Engineer: The antibody Fv covers a patch of strands and an adjoining loop on a bacterial LPS-assembly lipoprotein.

The target sequence is: MWSSDILRRGALLLAVAGLVAACQVRPVYAPTGSAAMGASPAMATELASIAVEAQTDRLGQALMNELIFQLRGGGALVAPKYRLDLILTIRVSDLAIRAREDIPVAKLVSLTATYTLTEIATGRVVTSDNVYTTSSFDVSSQRYANVRAQQDAEDRAARAAAADIRLRLSSALIGKG

The starting Fv is: VH: QVQLQESGPGLVKPSETLSLTCTVSGFLDTVYQYHWVRQAPGKGLEWLGVILGFGNTHYNTPFTSRLTISVDTSKNQFSLKLSSVTAADTAVYYCARNEALALGHWGQGTLVTVSS VL: EIVLTQSPDFQSVTPKEKVTITCRASQSVKSFLHWYQQKPDQSPKLLIKHASTLASGIPSRFSGSGSGTDFTLTINSLEAEDAATYYCQQSRSYITTFGQGTKLEIK

A model of the two together, with the target as the first chain:
Amino acid sequence: MWSSDILRRGALLLAVAGLVAACQVRPVYAPTGSAAMGASPAMATELASIAVEAQTDRLGQALMNELIFQLRGGGALVAPKYRLDLILTIRVSDLAIRAREDIPVAKLVSLTATYTLTEIATGRVVTSDNVYTTSSFDVSSQRYANVRAQQDAEDRAARAAAADIRLRLSSALIGKG
Amino acid sequence: QVQLQESGPGLVKPSETLSLTCTVSGFLDTVYQYHWVRQAPGKGLEWLGVILGFGNTHYNTPFTSRLTISVDTSKNQFSLKLSSVTAADTAVYYCARNEALALGHWGQGTLVTVSS
Amino acid sequence: EIVLTQSPDFQSVTPKEKVTITCRASQSVKSFLHWYQQKPDQSPKLLIKHASTLASGIPSRFSGSGSGTDFTLTINSLEAEDAATYYCQQSRSYITTFGQGTKLEIK
Repeated sequence: MWSSDILRRGALLLAVAGLVAACQVRPVYAPTGSAAMGASPAMATELASIAVEAQTDRLGQALMNELIFQLRGGGALVAPKYRLDLILTIRVSDLAIRAREDIPVAKLVSLTATYTLTEIATGRVVTSDNVYTTSSFDVSSQRYANVRAQQDAEDRAARAAAADIRLRLSSALIGKG
Repeated sequence: QVQLQESGPGLVKPSETLSLTCTVSGFLDTVYQYHWVRQAPGKGLEWLGVILGFGNTHYNTPFTSRLTISVDTSKNQFSLKLSSVTAADTAVYYCARNEALALGHWGQGTLVTVSS
Repeated sequence: EIVLTQSPDFQSVTPKEKVTITCRASQSVKSFLHWYQQKPDQSPKLLIKHASTLASGIPSRFSGSGSGTDFTLTINSLEAEDAATYYCQQSRSYITTFGQGTKLEIK
């Protein structure tokens, strides 16, 4: 029901957004989280009820944070109905080598994320699978540039993995609601 | 009501592989988590690992190089293999299945002694 | 690794008294903390799941509370049959740990 309460809340949000989000361009009435990705209101609520758990290293945190954003945006965790457990493996390999110098000129970041979605109340596994994403970066003669380039490639691979996982969770939860 | 029963040799020689099987009554439902836990005489509970019915495993860190947990759905069984055992591996071994996110269903336990 | 530390390690208690056992986690386990009772020569028995939910068939004198890192198991009016060792366990992930245990004896 799109009531006058939504319009009143939207007007209040416009006023607050104008004062606080000067550097961020976002329509006040735009959906957030899963709704911004085209999910129905029922599916968006279901995805927002997923508590994400990951390993504590940088890449695990990056994937977890990206996935939380895609599941519920800046919204709070709805009372959790599901727990998503994530395990990541990353491999960096040579994509292209300058044969004369035996020096890599591009590298491939390969990320494998294993996810398991469990219904908290019953302990039953709803779905579990692997996702595979890749991202590449160019190798520079400057060591610090390579550190930044690899981290950026890792973050791009993690963002792609989060998007893939969200779609698979959506598919697994169709008909649950 | 699910029931679990451990089986296997009660005596294993040092450096050999300890092998146990847990039989799940009726049907081993692959949506549940199947765990192994042990307890050395006079000591506390030590979690060893879990297998999800789809074959994914997670092991306690000290055991990652020696422990294998597997499932055979056609026999309604899951199994433990612990290689290169020593006297420190003498314990009562329990199999367990989850209830919600806890361990609500336990076998009776089987004592495995590692001795020459 | 999430370490669970129980307190006390041992407690001798008069029947009918209130008993409190604590479990402290080295990092937050949210509400994914469970309590078990183990009597001599028996398998562990689930008492409390998810910090405060009584497992099926467990007497109401048992209760659990806490979240995050600090958890408490309470036995209101201890019975003789409650003499046992009690363990907390965290399942914040599939990689789980037990506390070292708390042994209760009846005076």

Analyst: Every structure here is computed, and every binding outcome is a prediction from a modeled interface, not a measurement. HC and LC mark the antibody's heavy and light chains, each numbered sequentially; unmarked residues are the target's. Each variant is compared with the parent, the best design so far.

Engineer: Does LC R92→H improve binding, or is it a liability?

Analyst: It's a predicted liability. The arginine forms a salt bridge with E53, and its backbone hydrogen-bonds to R83. The variant has no reliable pose, but a shorter, mostly neutral histidine probably gives up the charge pairing.

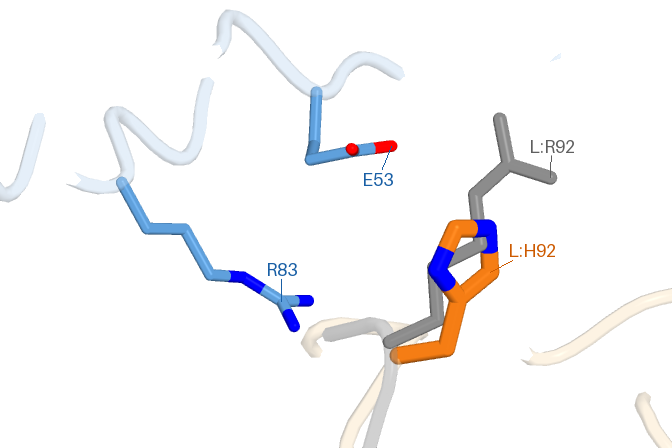
LC R92→H near E53 and R83, with the old side chain gray, the new one orange and target residues blue. Throughout, dashed lines are the polar contacts of just the one model drawn; some don't hold up in repeat predictions, and the text doesn't count them.

Engineer: Should I expect HC Y32→E with HC A100→N to leave binding intact, or change it?

Analyst: Expect a change for the worse. The tyrosine lies against R124 and hydrogen-bonds to it, while the alanine pairs backbone to backbone with T122. The variant cannot be placed confidently, and neither replacement can be blamed separately.

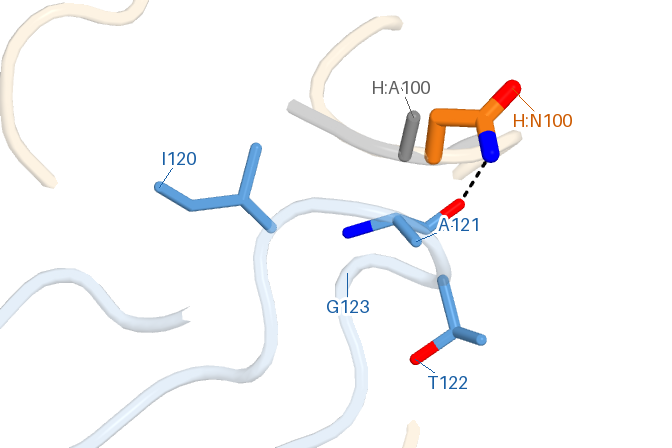
HC A100→N beside the target loop from I120 to G123.

Engineer: How does LC F32→Y change affinity?

Analyst: It's predicted to raise it. The phenylalanine rests against R83. Tyrosine keeps that contact and adds packing and a hydrogen bond with E53, so its hydroxyl seems to suit this charged patch. Although HC F54 loses contact with V125, this variant becomes the parent.

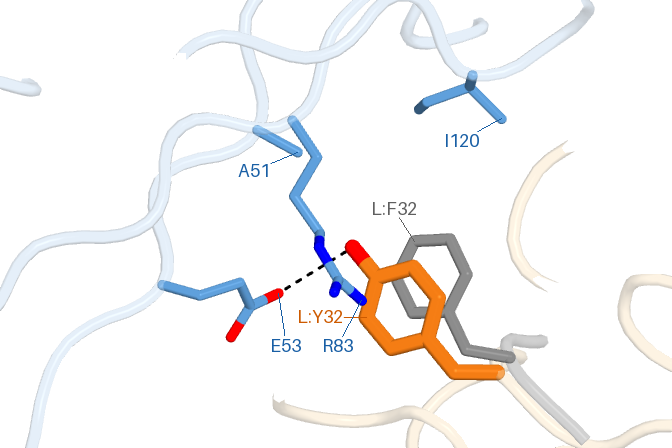
LC F32→Y with A51, E53, R83 and I120.

Engineer: Does HC L101→N with LC Y94→T help or hurt?

Analyst: It's predicted to hurt badly. The leucine sits against R83 and I120; the tyrosine lies on D85 and T116 and hydrogen-bonds to D85. Smaller, polar side chains plausibly cover both sites poorly, but no dependable pose supports that inference.

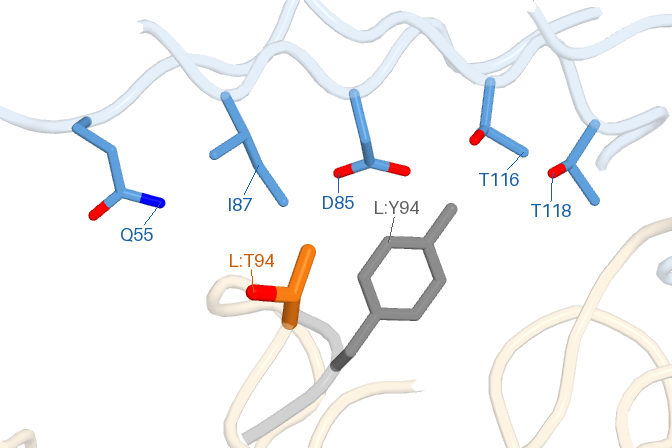
LC Y94→T among D85, I87, T116 and T118.

Engineer: Would HC Y34→W with LC Y32→N leave binding intact?

Analyst: No, modeled binding is far worse. HC Y34 has no consistent target contact, whereas LC Y32 engages E53 and R83. Losing the light-chain ring may matter, or tryptophan may disturb the antibody itself. The uncertain pose leaves both possibilities open.

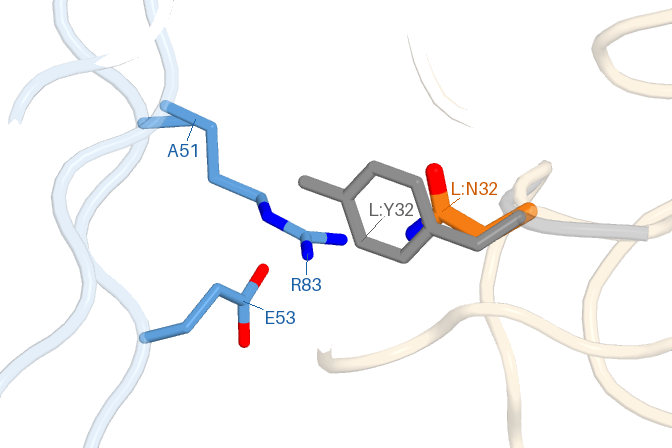
LC Y32→N, laid onto the parent's pose, near A51, E53 and R83.

Engineer: What does HC E99→Y do to affinity?

Analyst: Predicted affinity stays about the same. This CDR-H3 glutamate has no stable partner on the target, and tyrosine only grazes T122, apparently too lightly to matter. The parent stays.

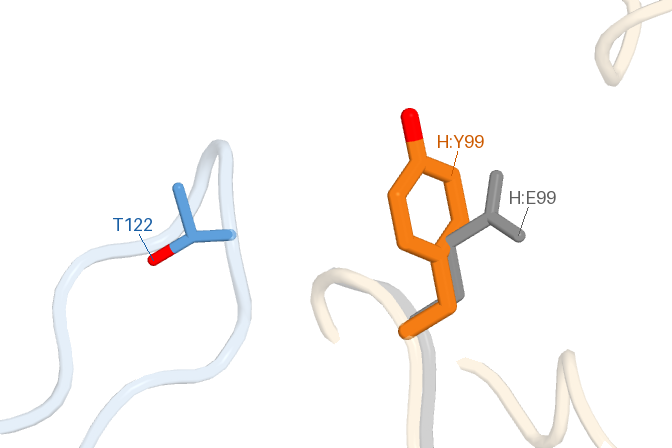
HC E99→Y near T122.

Engineer: Is HC A100→V with LC Y32→F an improvement or a liability?

Analyst: A severe predicted liability. Phenylalanine lacks the hydroxyl that reaches E53, and branched valine may crowd the backbone pairing with T122. There is no trustworthy pose, and valine's share isn't isolated.

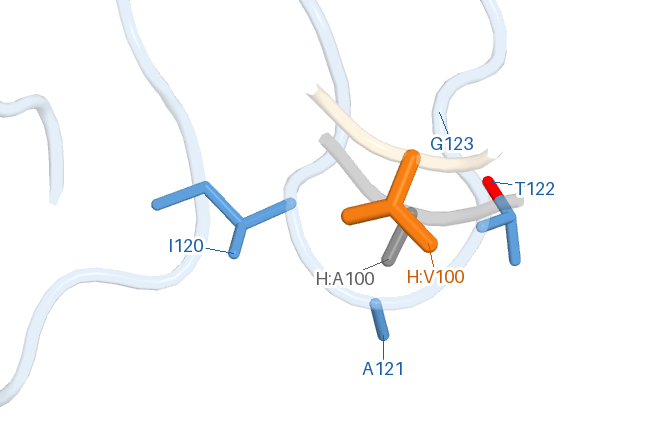
HC A100→V alongside I120, A121, T122 and G123.

Engineer: Should I expect HC V31→G to change binding?

Analyst: Expect a change for the better. This CDR-H1 valine touches R124 and shares a backbone hydrogen bond with V125; glycine keeps only that bond. Elsewhere, the backbone bond from LC R92 to R83 reappears, while HC Y32 loses its hydrogen bond to R124. The contacts don't clearly explain the gain, though glycine may let the loop settle more easily. It carries forward.

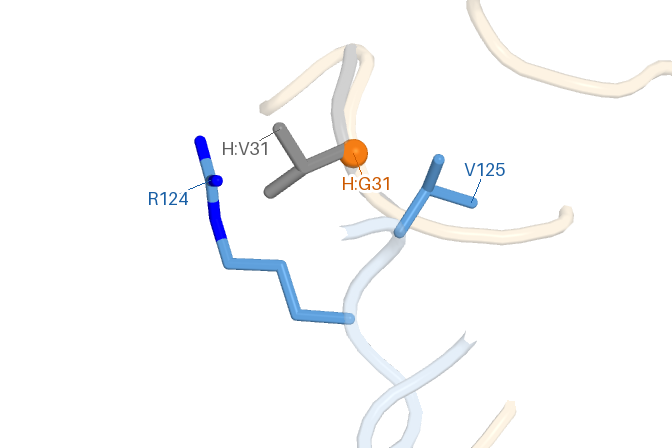
HC V31→G beside R124 and V125.

Engineer: How does HC D29→Q change affinity?

Analyst: It's predicted to lower it. The aspartate forms a salt bridge with R124, while neutral glutamine finds no lasting contact, suggesting that the charge matters. HC F54 also comes away from S128.

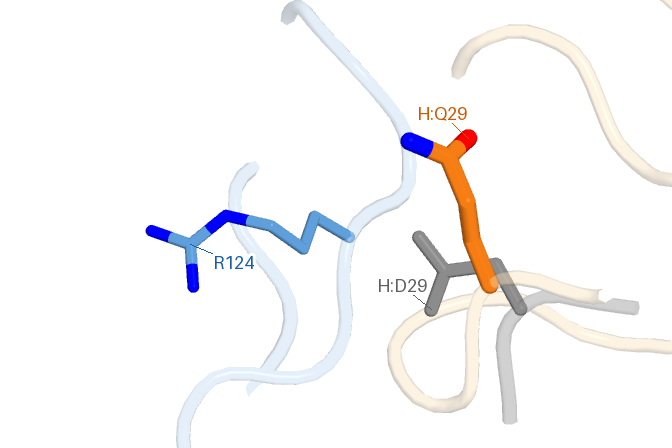
HC D29→Q near R124.

Engineer: Does HC A100→N on its own improve binding, or is it a liability?

Analyst: It's a large predicted liability, with no convincing pose. The alanine's backbone bond to T122 brings it close to the target loop, where asparagine may be too bulky.

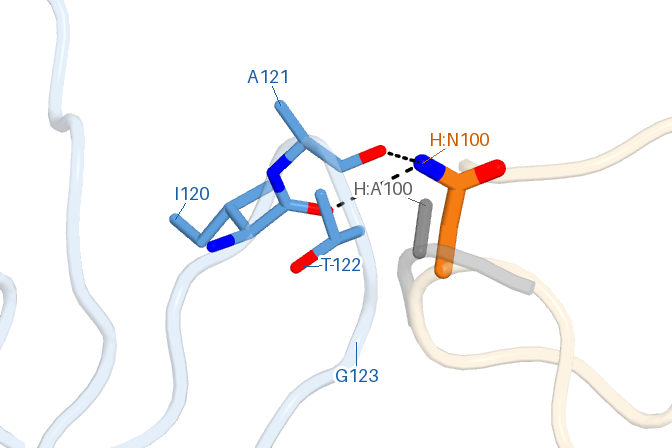
HC A100→N with I120, A121, T122 and G123.

Engineer: Will HC Q33→K with HC A100→S leave binding intact, or change it?

Analyst: Modeled binding changes for the better. The glutamine has no regular contact, but lysine reaches far enough to hydrogen-bond to T118 and lie along V125. Serine trades the T122 bond for one to the backbone of I120. HC N56 gains a hydrogen bond to S128, while packing is lost between HC F54 and S128 and between LC Y94 and D85. Both replacements enter the parent, and neither can be credited alone.

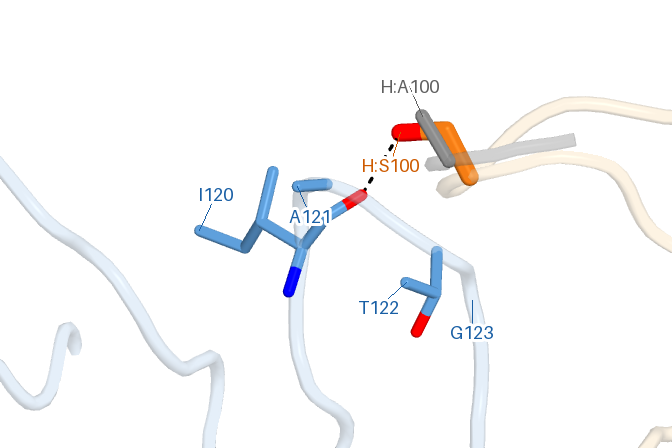
HC A100→S beside the target loop from I120 to G123.

Engineer: How does HC L101→T with LC R92→T affect affinity?

Analyst: Predicted affinity falls sharply. Where leucine rests on R83 and I120, HC T101 merely brushes R83. LC T92 keeps the backbone bond to R83 but loses the salt bridge with E53. Either loss could contribute.

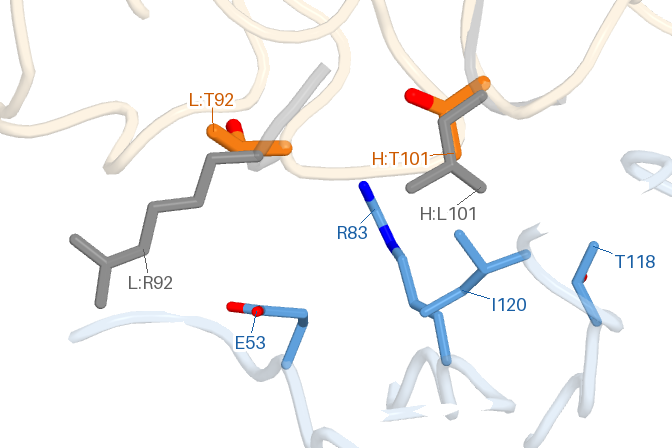
LC R92→T and HC L101→T with E53, R83, T118 and I120.

Engineer: Does HC K33→S with HC N56→T improve binding or harm it?

Analyst: It's predicted to harm it greatly. Serine loses the lysine's contacts with T118 and V125, probably for lack of reach. Threonine only skims T114 and S128, where asparagine hydrogen-bonds to S128. Other contacts shift too: HC S100 bonds to T122, LC Y94 trades I87 for D85 and T116, and LC R92 loses its bond to R83. The two replacements' effects can't be separated.

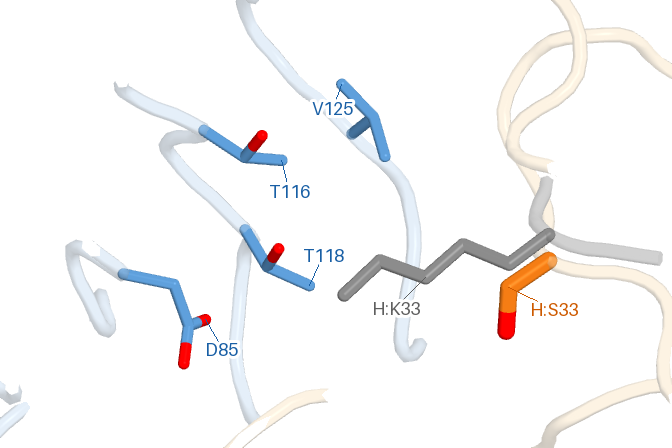
HC K33→S near D85, T116, T118 and V125.

Engineer: Should I expect HC L101→W to leave binding intact, or change it?

Analyst: Expect it to be far worse. Tryptophan keeps the leucine's contacts with R83 and I120, reaches T118 and hydrogen-bonds to the I120 backbone. HC F54 and HC N56 gain packing too. However, HC Y32 leaves G123 and R124, and HC K33 loses its T118 bond. The large ring may displace CDR-H1, costing more than it adds.

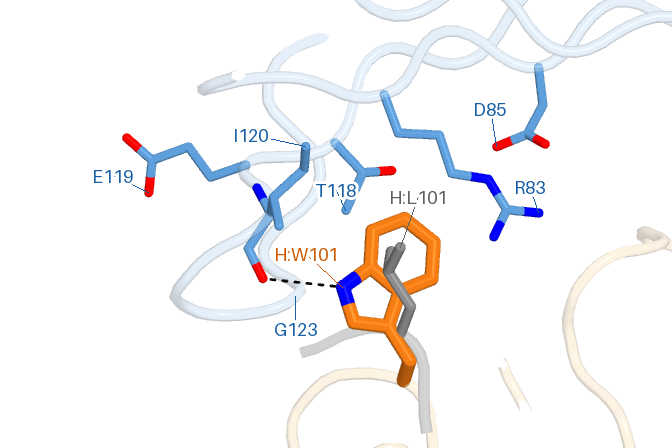
HC L101→W among R83, T118, I120 and G123.

Engineer: Which design ranks best overall?

Analyst: The one carrying LC F32→Y, HC V31→G, HC Q33→K and HC A100→S. Its predicted binding is far better than the start's, with moderate confidence in the modeled interface.

Its sequence is: VH: QVQLQESGPGLVKPSETLSLTCTVSGFLDTGYKYHWVRQAPGKGLEWLGVILGFGNTHYNTPFTSRLTISVDTSKNQFSLKLSSVTAADTAVYYCARNESLALGHWGQGTLVTVSS VL: EIVLTQSPDFQSVTPKEKVTITCRASQSVKSYLHWYQQKPDQSPKLLIKHASTLASGIPSRFSGSGSGTDFTLTINSLEAEDAATYYCQQSRSYITTFGQGTKLEIK

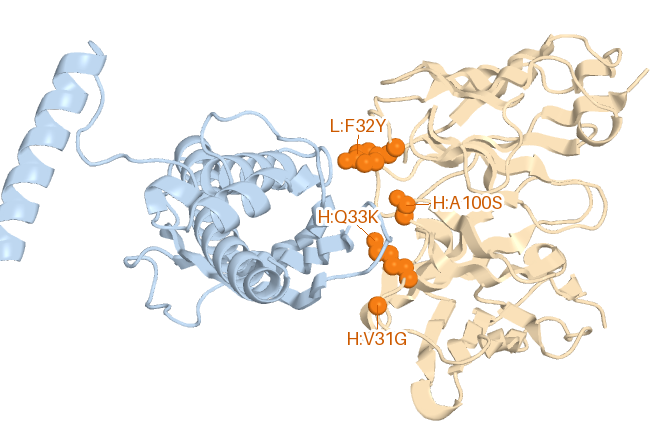
The final complex, with the target pale blue, the binder pale orange and side chains that differ from the start as orange spheres.

Engineer: What does this target want from a binder?

Analyst: On the strands, the predictions favor positive charge facing E53, supplied by LC R92 and the unvaried LC K30. They also favor a hydroxyl-bearing ring at LC Y32, spanning E53 and R83, and a medium-sized hydrophobic side chain at HC L101, against R83 and I120.

Along the loop, they favor acidic HC D29 opposite R124 and tiny HC G31 bonding to the V125 backbone, with the HC Y32 ring lying on G123 and R124. Long HC K33 and small HC S100 are favored as a pair.

They argue against removing the salt bridges at HC D29 or LC R92, or putting asparagine at HC position 100 or tryptophan at HC position 101. Variants with smaller, polar side chains at HC position 101 also fare poorly, though each carries a second replacement.